The binder covered a surface formed mainly by one helix of the target and the loop leading into it, where aromatic and aliphatic side chains lay among acidic ones. The target was a self-protective colicin-like immunity protein from Pseudomonadaceae, and the binder was a 90-residue minibinder. All structures and effects on binding described here were computed, and none was measured.

Target sequence: MIANHEERYAAVVAEMIAAGLVDRSELPTLEALTQTIKDTMEDEALSFPDFESFFAWWDVVTAYDQMDEESSAERHKPALEVAFDLLVSQGYFEST

Starting binder: SPSPFTPIQQRIINFLESLKEKGEKALEEGDPELAKIYVMNALKLIVNFLERVIAEGDPADAPFEIELKRLYKEAEELLEEVLEEIRRQQ

This is the structural model for those sequences.
Amino acid sequence: MIANHEERYAAVVAEMIAAGLVDRSELPTLEALTQTIKDTMEDEALSFPDFESFFAWWDVVTAYDQMDEESSAERHKPALEVAFDLLVSQGYFEST
Amino acid sequence: SPSPFTPIQQRIINFLESLKEKGEKALEEGDPELAKIYVMNALKLIVNFLERVIAEGDPADAPFEIELKRLYKEAEELLEEVLEEIRRQQ
């Protein structure tokens, strides 16, 4: 289960690097990104059980904090989706 | 006439409306617990944006503050419907 997400993450990262969107050193491990998503939602007391709503929130907040029409969130969307799908598969959103 | 909202403010309004719509859809589909999640997210975020707007105190943001308050009232009304349905299903 987690091994499949790791393979998916590696493939996504390789594509992002090949496309020139990011440098290898700029991306966290899947584990670190997953923890960042959890920490961010807990700090805000939010729970987005679907990726569409989670990413829309992340994108809007990033743009608002930067006071900028251009958001860097889109560049990271494929990696965020893998991390979010891992959280869903682990049952993070099922308790309560 | 031109919008009273900046492009970023309009994106926030659209996003909050989308959360309300997801809550309405979940309620319609018989899942009021899921509806509650979306509506509570919307309410929490509206408060957070209101706090920022009030703290900055920019008079140009008055239309946005008014719109956030309107959205809060709508989300509150939807939450009441959601909670009633949760009680009915118990």

In the starting model, the binder's first helix laid I8, I12, F15 and L19 against the target, while R11 and K22 paired with acidic residues. Its second helix met the target loop through I37, Y38, N41, K44 and L45, and reached target Y64 through F49 and R52. Each variant carried one or more swaps in the binder and was compared with the incumbent, the best design up to that point.

## Variant 1: I37T+R52I

I37T+R52I gave a better predicted binder and became the incumbent. On the second helix, I37 had rested against target P49, whereas the smaller, polar T37 met target S47. Position 52 gave up its salt bridge to target D65 but stayed against target Y64. Threonine may have suited the polar serine, and isoleucine the aromatic ring, but neither swap could be credited alone.

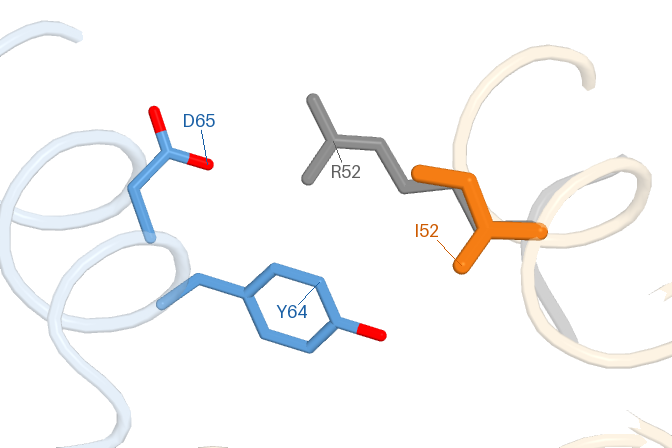
R52I beside target Y64 and D65, with the old side chain in gray, the new one in orange and target residues in blue. Each close-up shows one of several predicted models, with close polar atoms joined by dashes; the discussion ignores those that don't recur across predictions.

## Variant 2: R11S+F15S

With R11S+F15S, predicted binding was far weaker, and the binder could not be placed reliably. On the first helix, R11 had formed a salt bridge with target D59 and a hydrogen bond to the backbone of target E69, while F15 had covered target F48, A56 and W57. Small, polar serines probably left this surface uncovered. Both swaps were discarded.

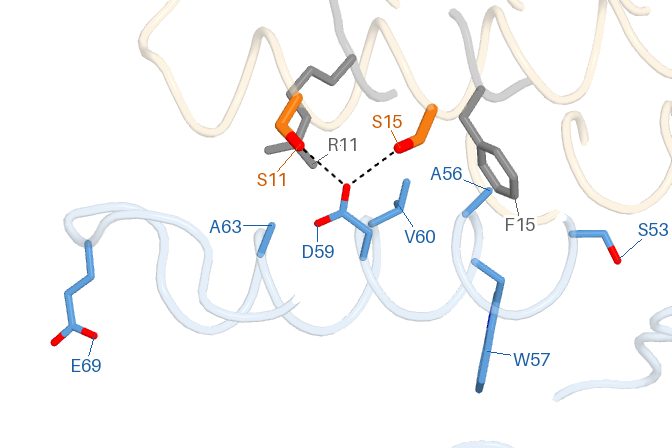
R11S and F15S near target A56, W57, D59 and E69.

## Variant 3: L19Y+Y38R

The L19Y+Y38R variant was a much poorer predicted binder and was dropped. L19 had touched target F48, and Y38 had lain against target P49 while hydrogen-bonding to target D50. Tyrosine may have crowded the leucine's site, or arginine may have fitted the loop badly, but no trustworthy arrangement emerged to distinguish these explanations.

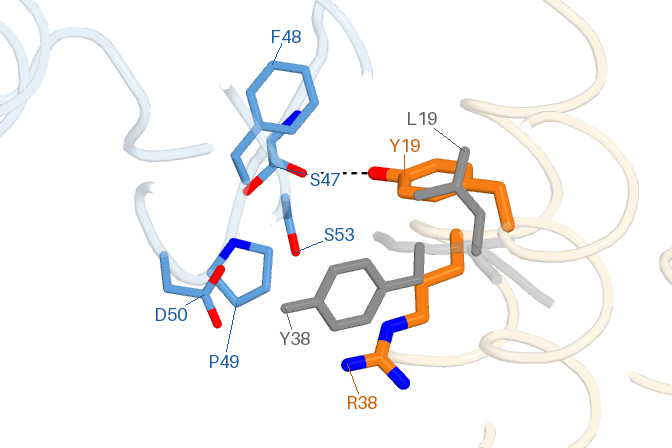
L19Y and Y38R beside target F48, P49 and D50.

## Variant 4: I52K

I52K left predicted binding essentially unchanged, so I52 stayed. Lysine leaned on target Y64 as isoleucine had, presumably through the hydrocarbon part of its side chain. The position thus appeared to tolerate either a nonpolar or a positively charged residue.

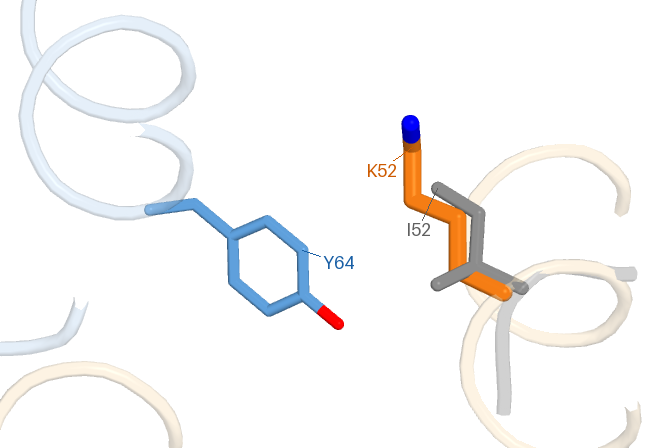
I52K next to target Y64.

## Variant 5: R11Q+N48H

The modelled interaction became much weaker with R11Q+N48H, and the incumbent was kept. Neutral glutamine could not reproduce the salt bridge from R11 to target D59, and histidine put a ring on the second helix where N48 had only grazed target E44. The binder's placement was uncertain, leaving the contribution of each swap unresolved.

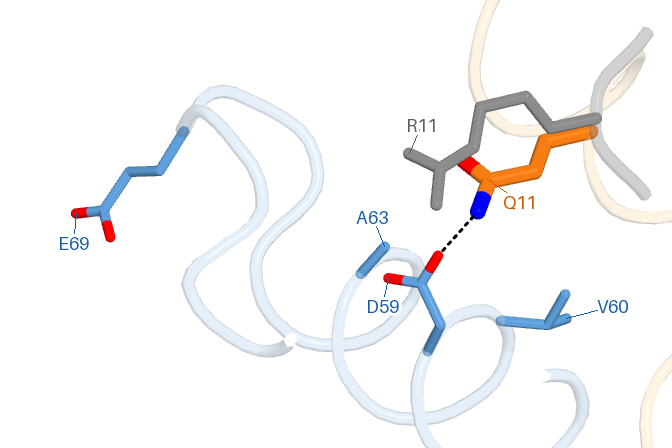
R11Q near target D59, V60, A63 and E69.

## Variant 6: Y38K+L45W

Y38K+L45W was expected to be a far weaker binder and was rejected. Lysine removed the ring that had met target P49 and the hydroxyl available to target D50. Tryptophan replaced a second-helix leucine nestled against target L46 and W57, where its bulk may have been hard to accommodate, although the model gave no dependable complex in which to check this.

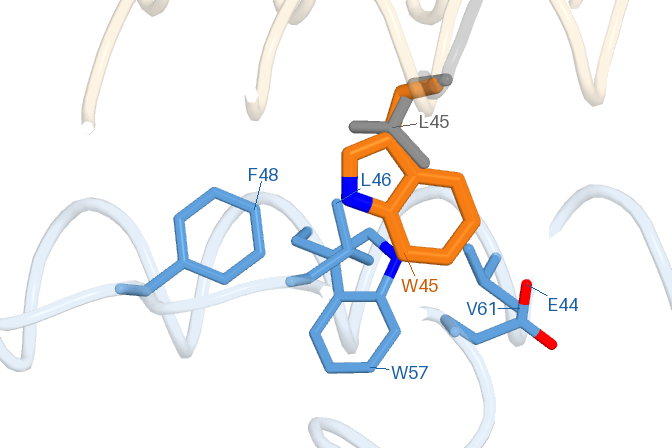
L45W laid onto the earlier design's pose, near target L46, F48 and W57.

## Variant 7: F15L

Predicted binding was stronger with F15L, which became the incumbent. Leucine kept the contacts with target A56 and W57 and gave up the one with target F48. Elsewhere, binder T37 gained contact with target P49, and binder Y38 settled against target D50. A smaller, still hydrophobic side chain may have let the second helix sit better on the loop.

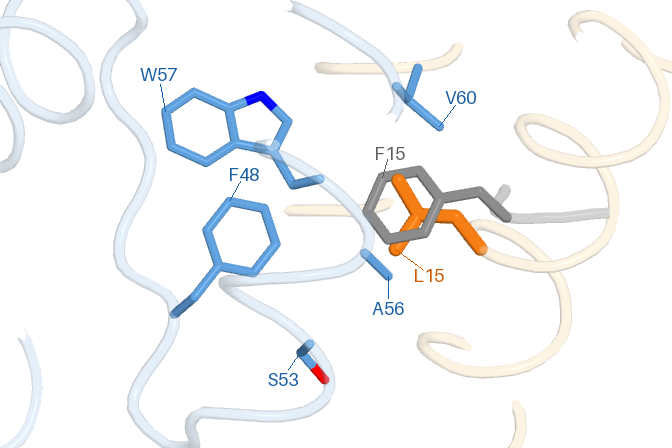
F15L among target F48, A56, W57 and V60.

## Variant 8: R11N+L45Y

R11N+L45Y made a far poorer predicted binder, with no reliable docking, and was set aside. Asparagine removed the charge that had paired with target D59, while tyrosine brought a ring and a hydroxyl to the leucine's site against target L46 and W57. As with tryptophan, crowding at position 45 was plausible, but the accompanying swap prevented a firm attribution.

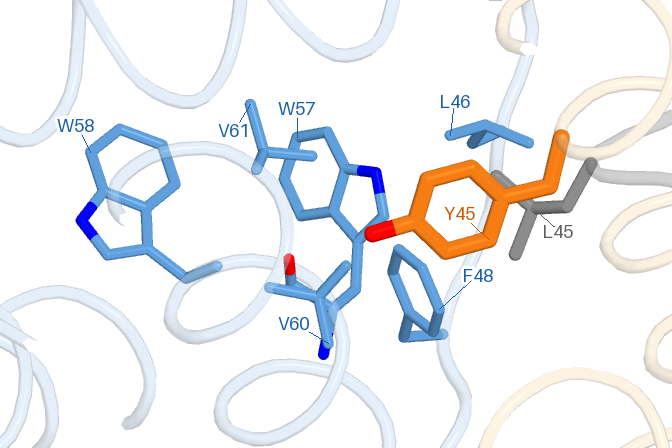
L45Y near target L46, F48 and W57.

## Variant 9: L15Q

L15Q sharply weakened the modelled interaction and was not kept. Leucine had covered target A56 and W57, and with glutamine the model found no convincing placement. The two side chains are broadly similar in size, so the likely cost was a polar amide against a nonpolar surface.

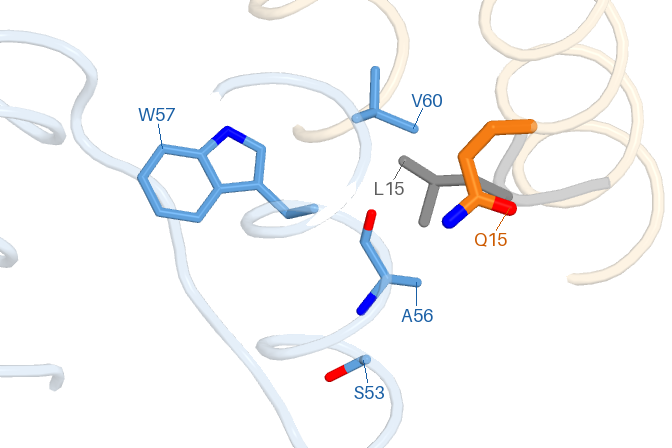
L15Q facing target A56, W57 and V60.

## Variant 10: L15F+N41L

For L15F+N41L, predicted binding was much weaker, and the incumbent stood. The restored phenylalanine still met target A56 and W57. On the second helix, N41 had touched target L46 and F48 and hydrogen-bonded to the backbone of target S47; leucine retained only the F48 contact. Binder I8 shifted from target A63 to M67 and E69, binder L19 left target F48, and binder K22 lost its salt bridge to target E52. Undoing F15L probably explained part of the decline, and losing the asparagine's hydrogen bond may have added to it.

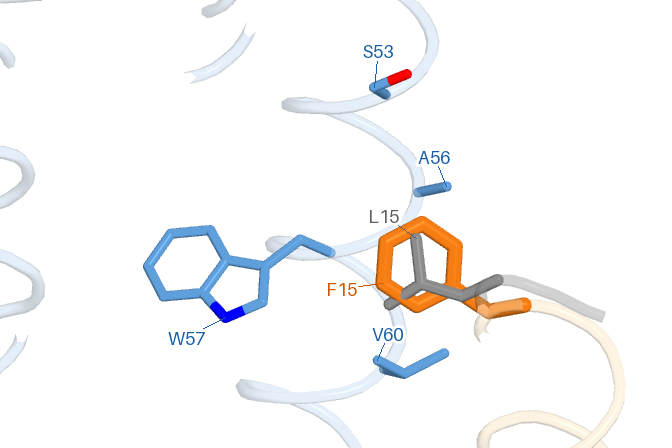
L15F beside target A56, W57 and V60.

## Variant 11: L45I

The L45I variant was about as good a predicted binder as the incumbent, which kept L45. Isoleucine preserved the contacts with target L46 and W57. Binder L34 picked up target P49, while binder L19 lost target F48. An aliphatic residue of the same size seemed sufficient here despite its different branching.

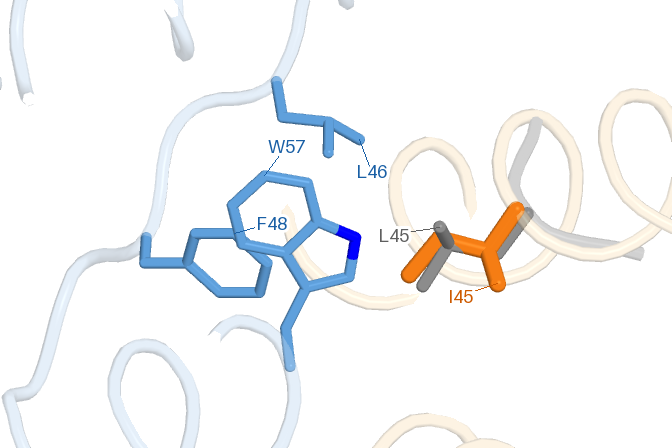
L45I near target L46, F48 and W57.

## Variant 12: R11L

R11L made little difference to predicted binding and was not adopted. The salt bridge to target D59 disappeared, leucine only brushed target D59, V60 and A63, and binder K22 gained contact with target S53. That salt bridge therefore appeared dispensable, and its loss alone was unlikely to explain the earlier declines in variants with serine, glutamine or asparagine at position 11.

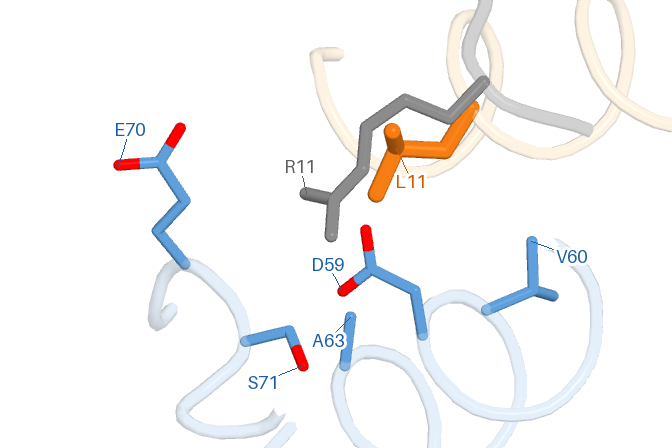
R11L near target D59, V60 and A63.

## Variant 13: L15I

With L15I, the design was expected to be a much weaker binder, and leucine was retained. No credible complex was modelled, although isoleucine matches leucine in size and is similarly hydrophobic. Its branch lies closer to the backbone, which may have prevented a fit against target A56 and W57. Shape seemed to matter more here than at position 45.

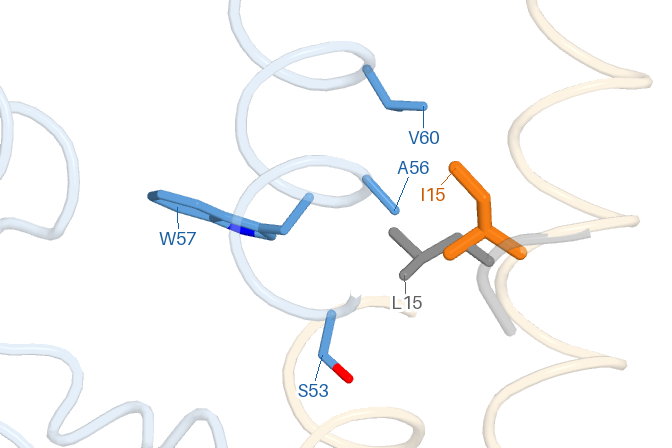
L15I facing target A56, W57 and V60.

## Variant 14: Y38S

The modelled interaction was about as strong with Y38S as without it, so the incumbent remained. Tyrosine had lain against target P49 and D50 and hydrogen-bonded to the latter, whereas serine made no lasting contact. These interactions apparently added little. This pointed towards L19Y and L45W in the earlier pairs, although harm from a positive charge at position 38 was not excluded.

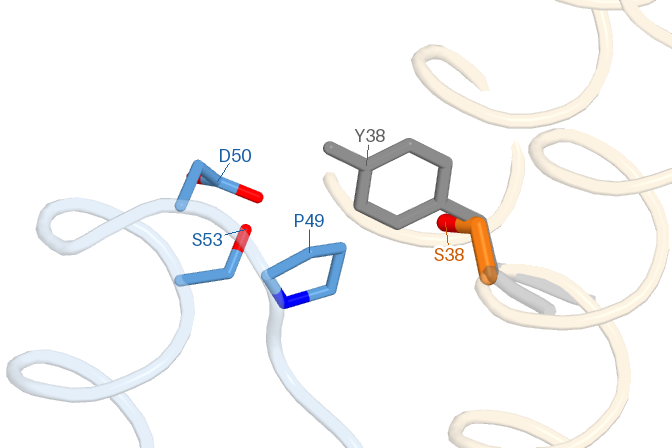
Y38S beside target P49, D50 and S53.

## Variant 15: L15Q+N41G

L15Q+N41G yielded a far poorer predicted binder, which could not be positioned with confidence and was discarded. Glutamine again faced the nonpolar site at target A56 and W57, and glycine removed the side chain that had bonded to the backbone of target S47. Because L15Q alone had caused a large decline, the effect of N41G could not be judged.

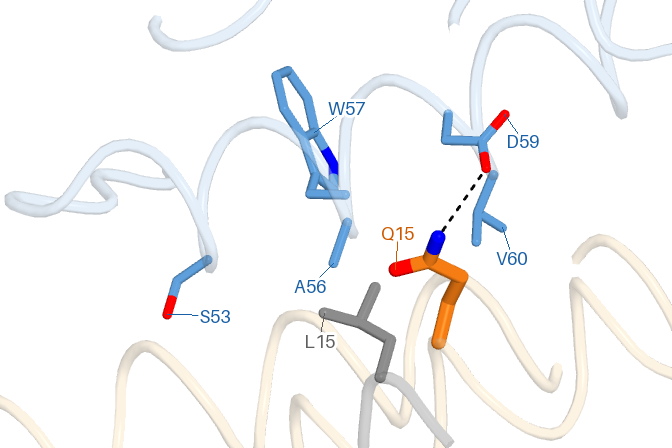
L15Q near target S53, A56, W57 and V60.

## Variant 16: L45H

Predicted binding was far weaker with L45H, which was rejected. The leucine against target L46 and W57 gave way to a flat, polar ring, and the binder's placement became unreliable. Together with the isoleucine, tyrosine and tryptophan variants, this suggested a site suited to compact aliphatic side chains.

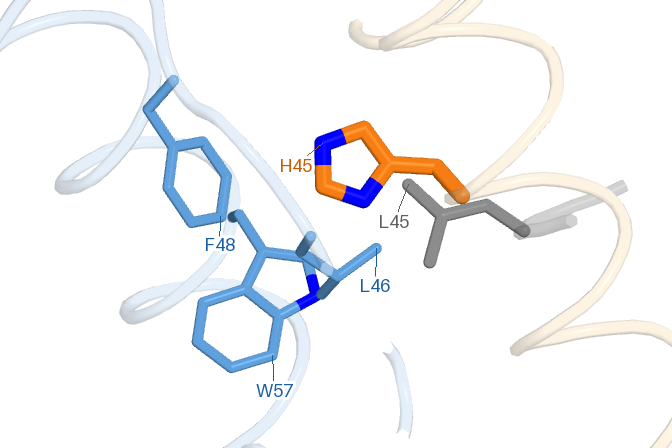
L45H near target L46, F48 and W57.

## Variant 17: I8V+K22Q

I8V+K22Q weakened the modelled interaction greatly and was not carried forward. At one end of the first helix, V8 met target Y64 where I8 had met target A63. At the other, glutamine lost the salt bridges from K22 to target D50 and E52 and made no stable contact. Binder L19 and T37 lost target F48 and P49, respectively, and binder Y38 lost its hydrogen bond to target D50, although binder L34 gained target P49. The lysine may have anchored this end of the interface, but neither swap was tested alone.

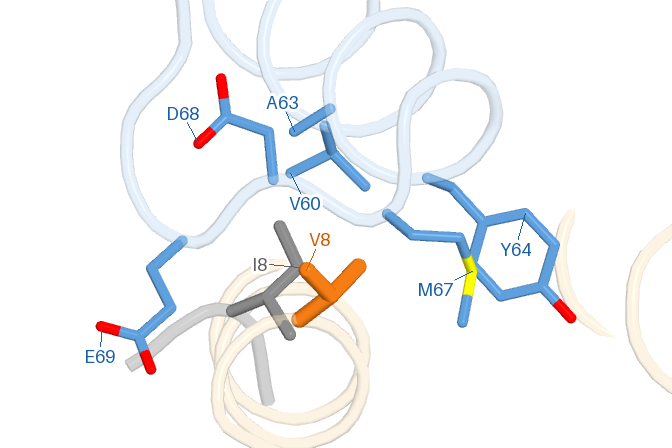
I8V near target V60, A63 and Y64.

## Variant 18: I8L+R11K

The I8L+R11K variant was expected to be a stronger binder and became the incumbent. L8 rested on target Y64 in place of the contact between I8 and target A63. K11 kept the salt bridge to target D59 and also lay along D59 and V60. Binder K22 gained target S53, while binder N48 lost a hydrogen bond to target E44. A closer fit along the target helix may have accounted for the gain, which could not be assigned to either swap.

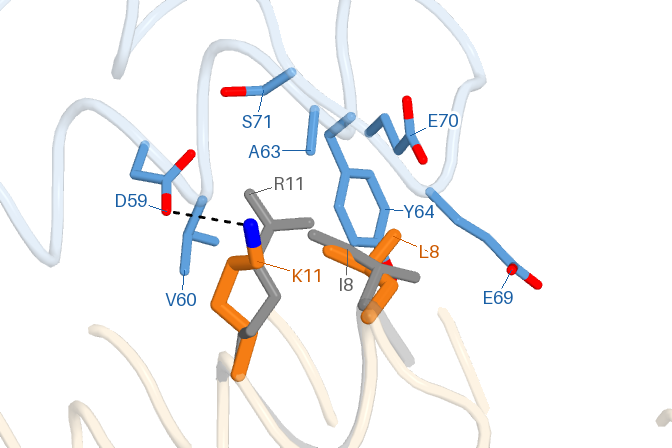
I8L and R11K beside target D59, V60, A63 and Y64.

## The resulting design

The best design was variant 18, which combined I8L, R11K, F15L, I37T and R52I. It was a far better predicted binder than the starting design, and its interface was modelled with confidence.

Final binder: SPSPFTPLQQKIINLLESLKEKGEKALEEGDPELAKTYVMNALKLIVNFLEIVIAEGDPADAPFEIELKRLYKEAEELLEEVLEEIRRQQ

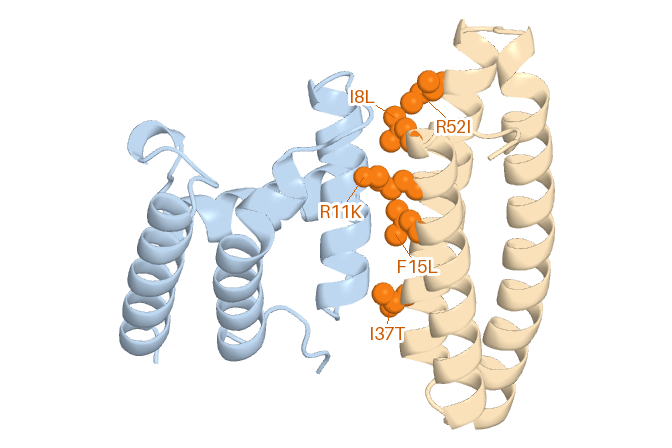
The whole final complex, with the target in pale blue, the binder in pale orange and the side chains that differ from the start as orange spheres.

The predictions favored a hydrophobic core over target L46, F48, A56, W57, V60 and Y64. The clearest preferences were for leucine at binder position 15, where phenylalanine was poorer and isoleucine or glutamine far poorer, and for leucine or isoleucine at position 45. Polar residues at either position, and rings at 45, were disfavored. Binder L8, I12, L19 and F49 completed this nonpolar face, although I12 and F49 were never varied.

Around the core, the predictions favored keeping binder N41, which bonded to the target's loop backbone, and binder K22, which paired with target D50 and E52, though the evidence for both came only from paired swaps. There was more latitude at binder positions 11, 38 and 52, where leucine, serine and lysine, respectively, left predicted binding about the same. Above all, the modelled target favored well-fitting aliphatic side chains on either side of its W57.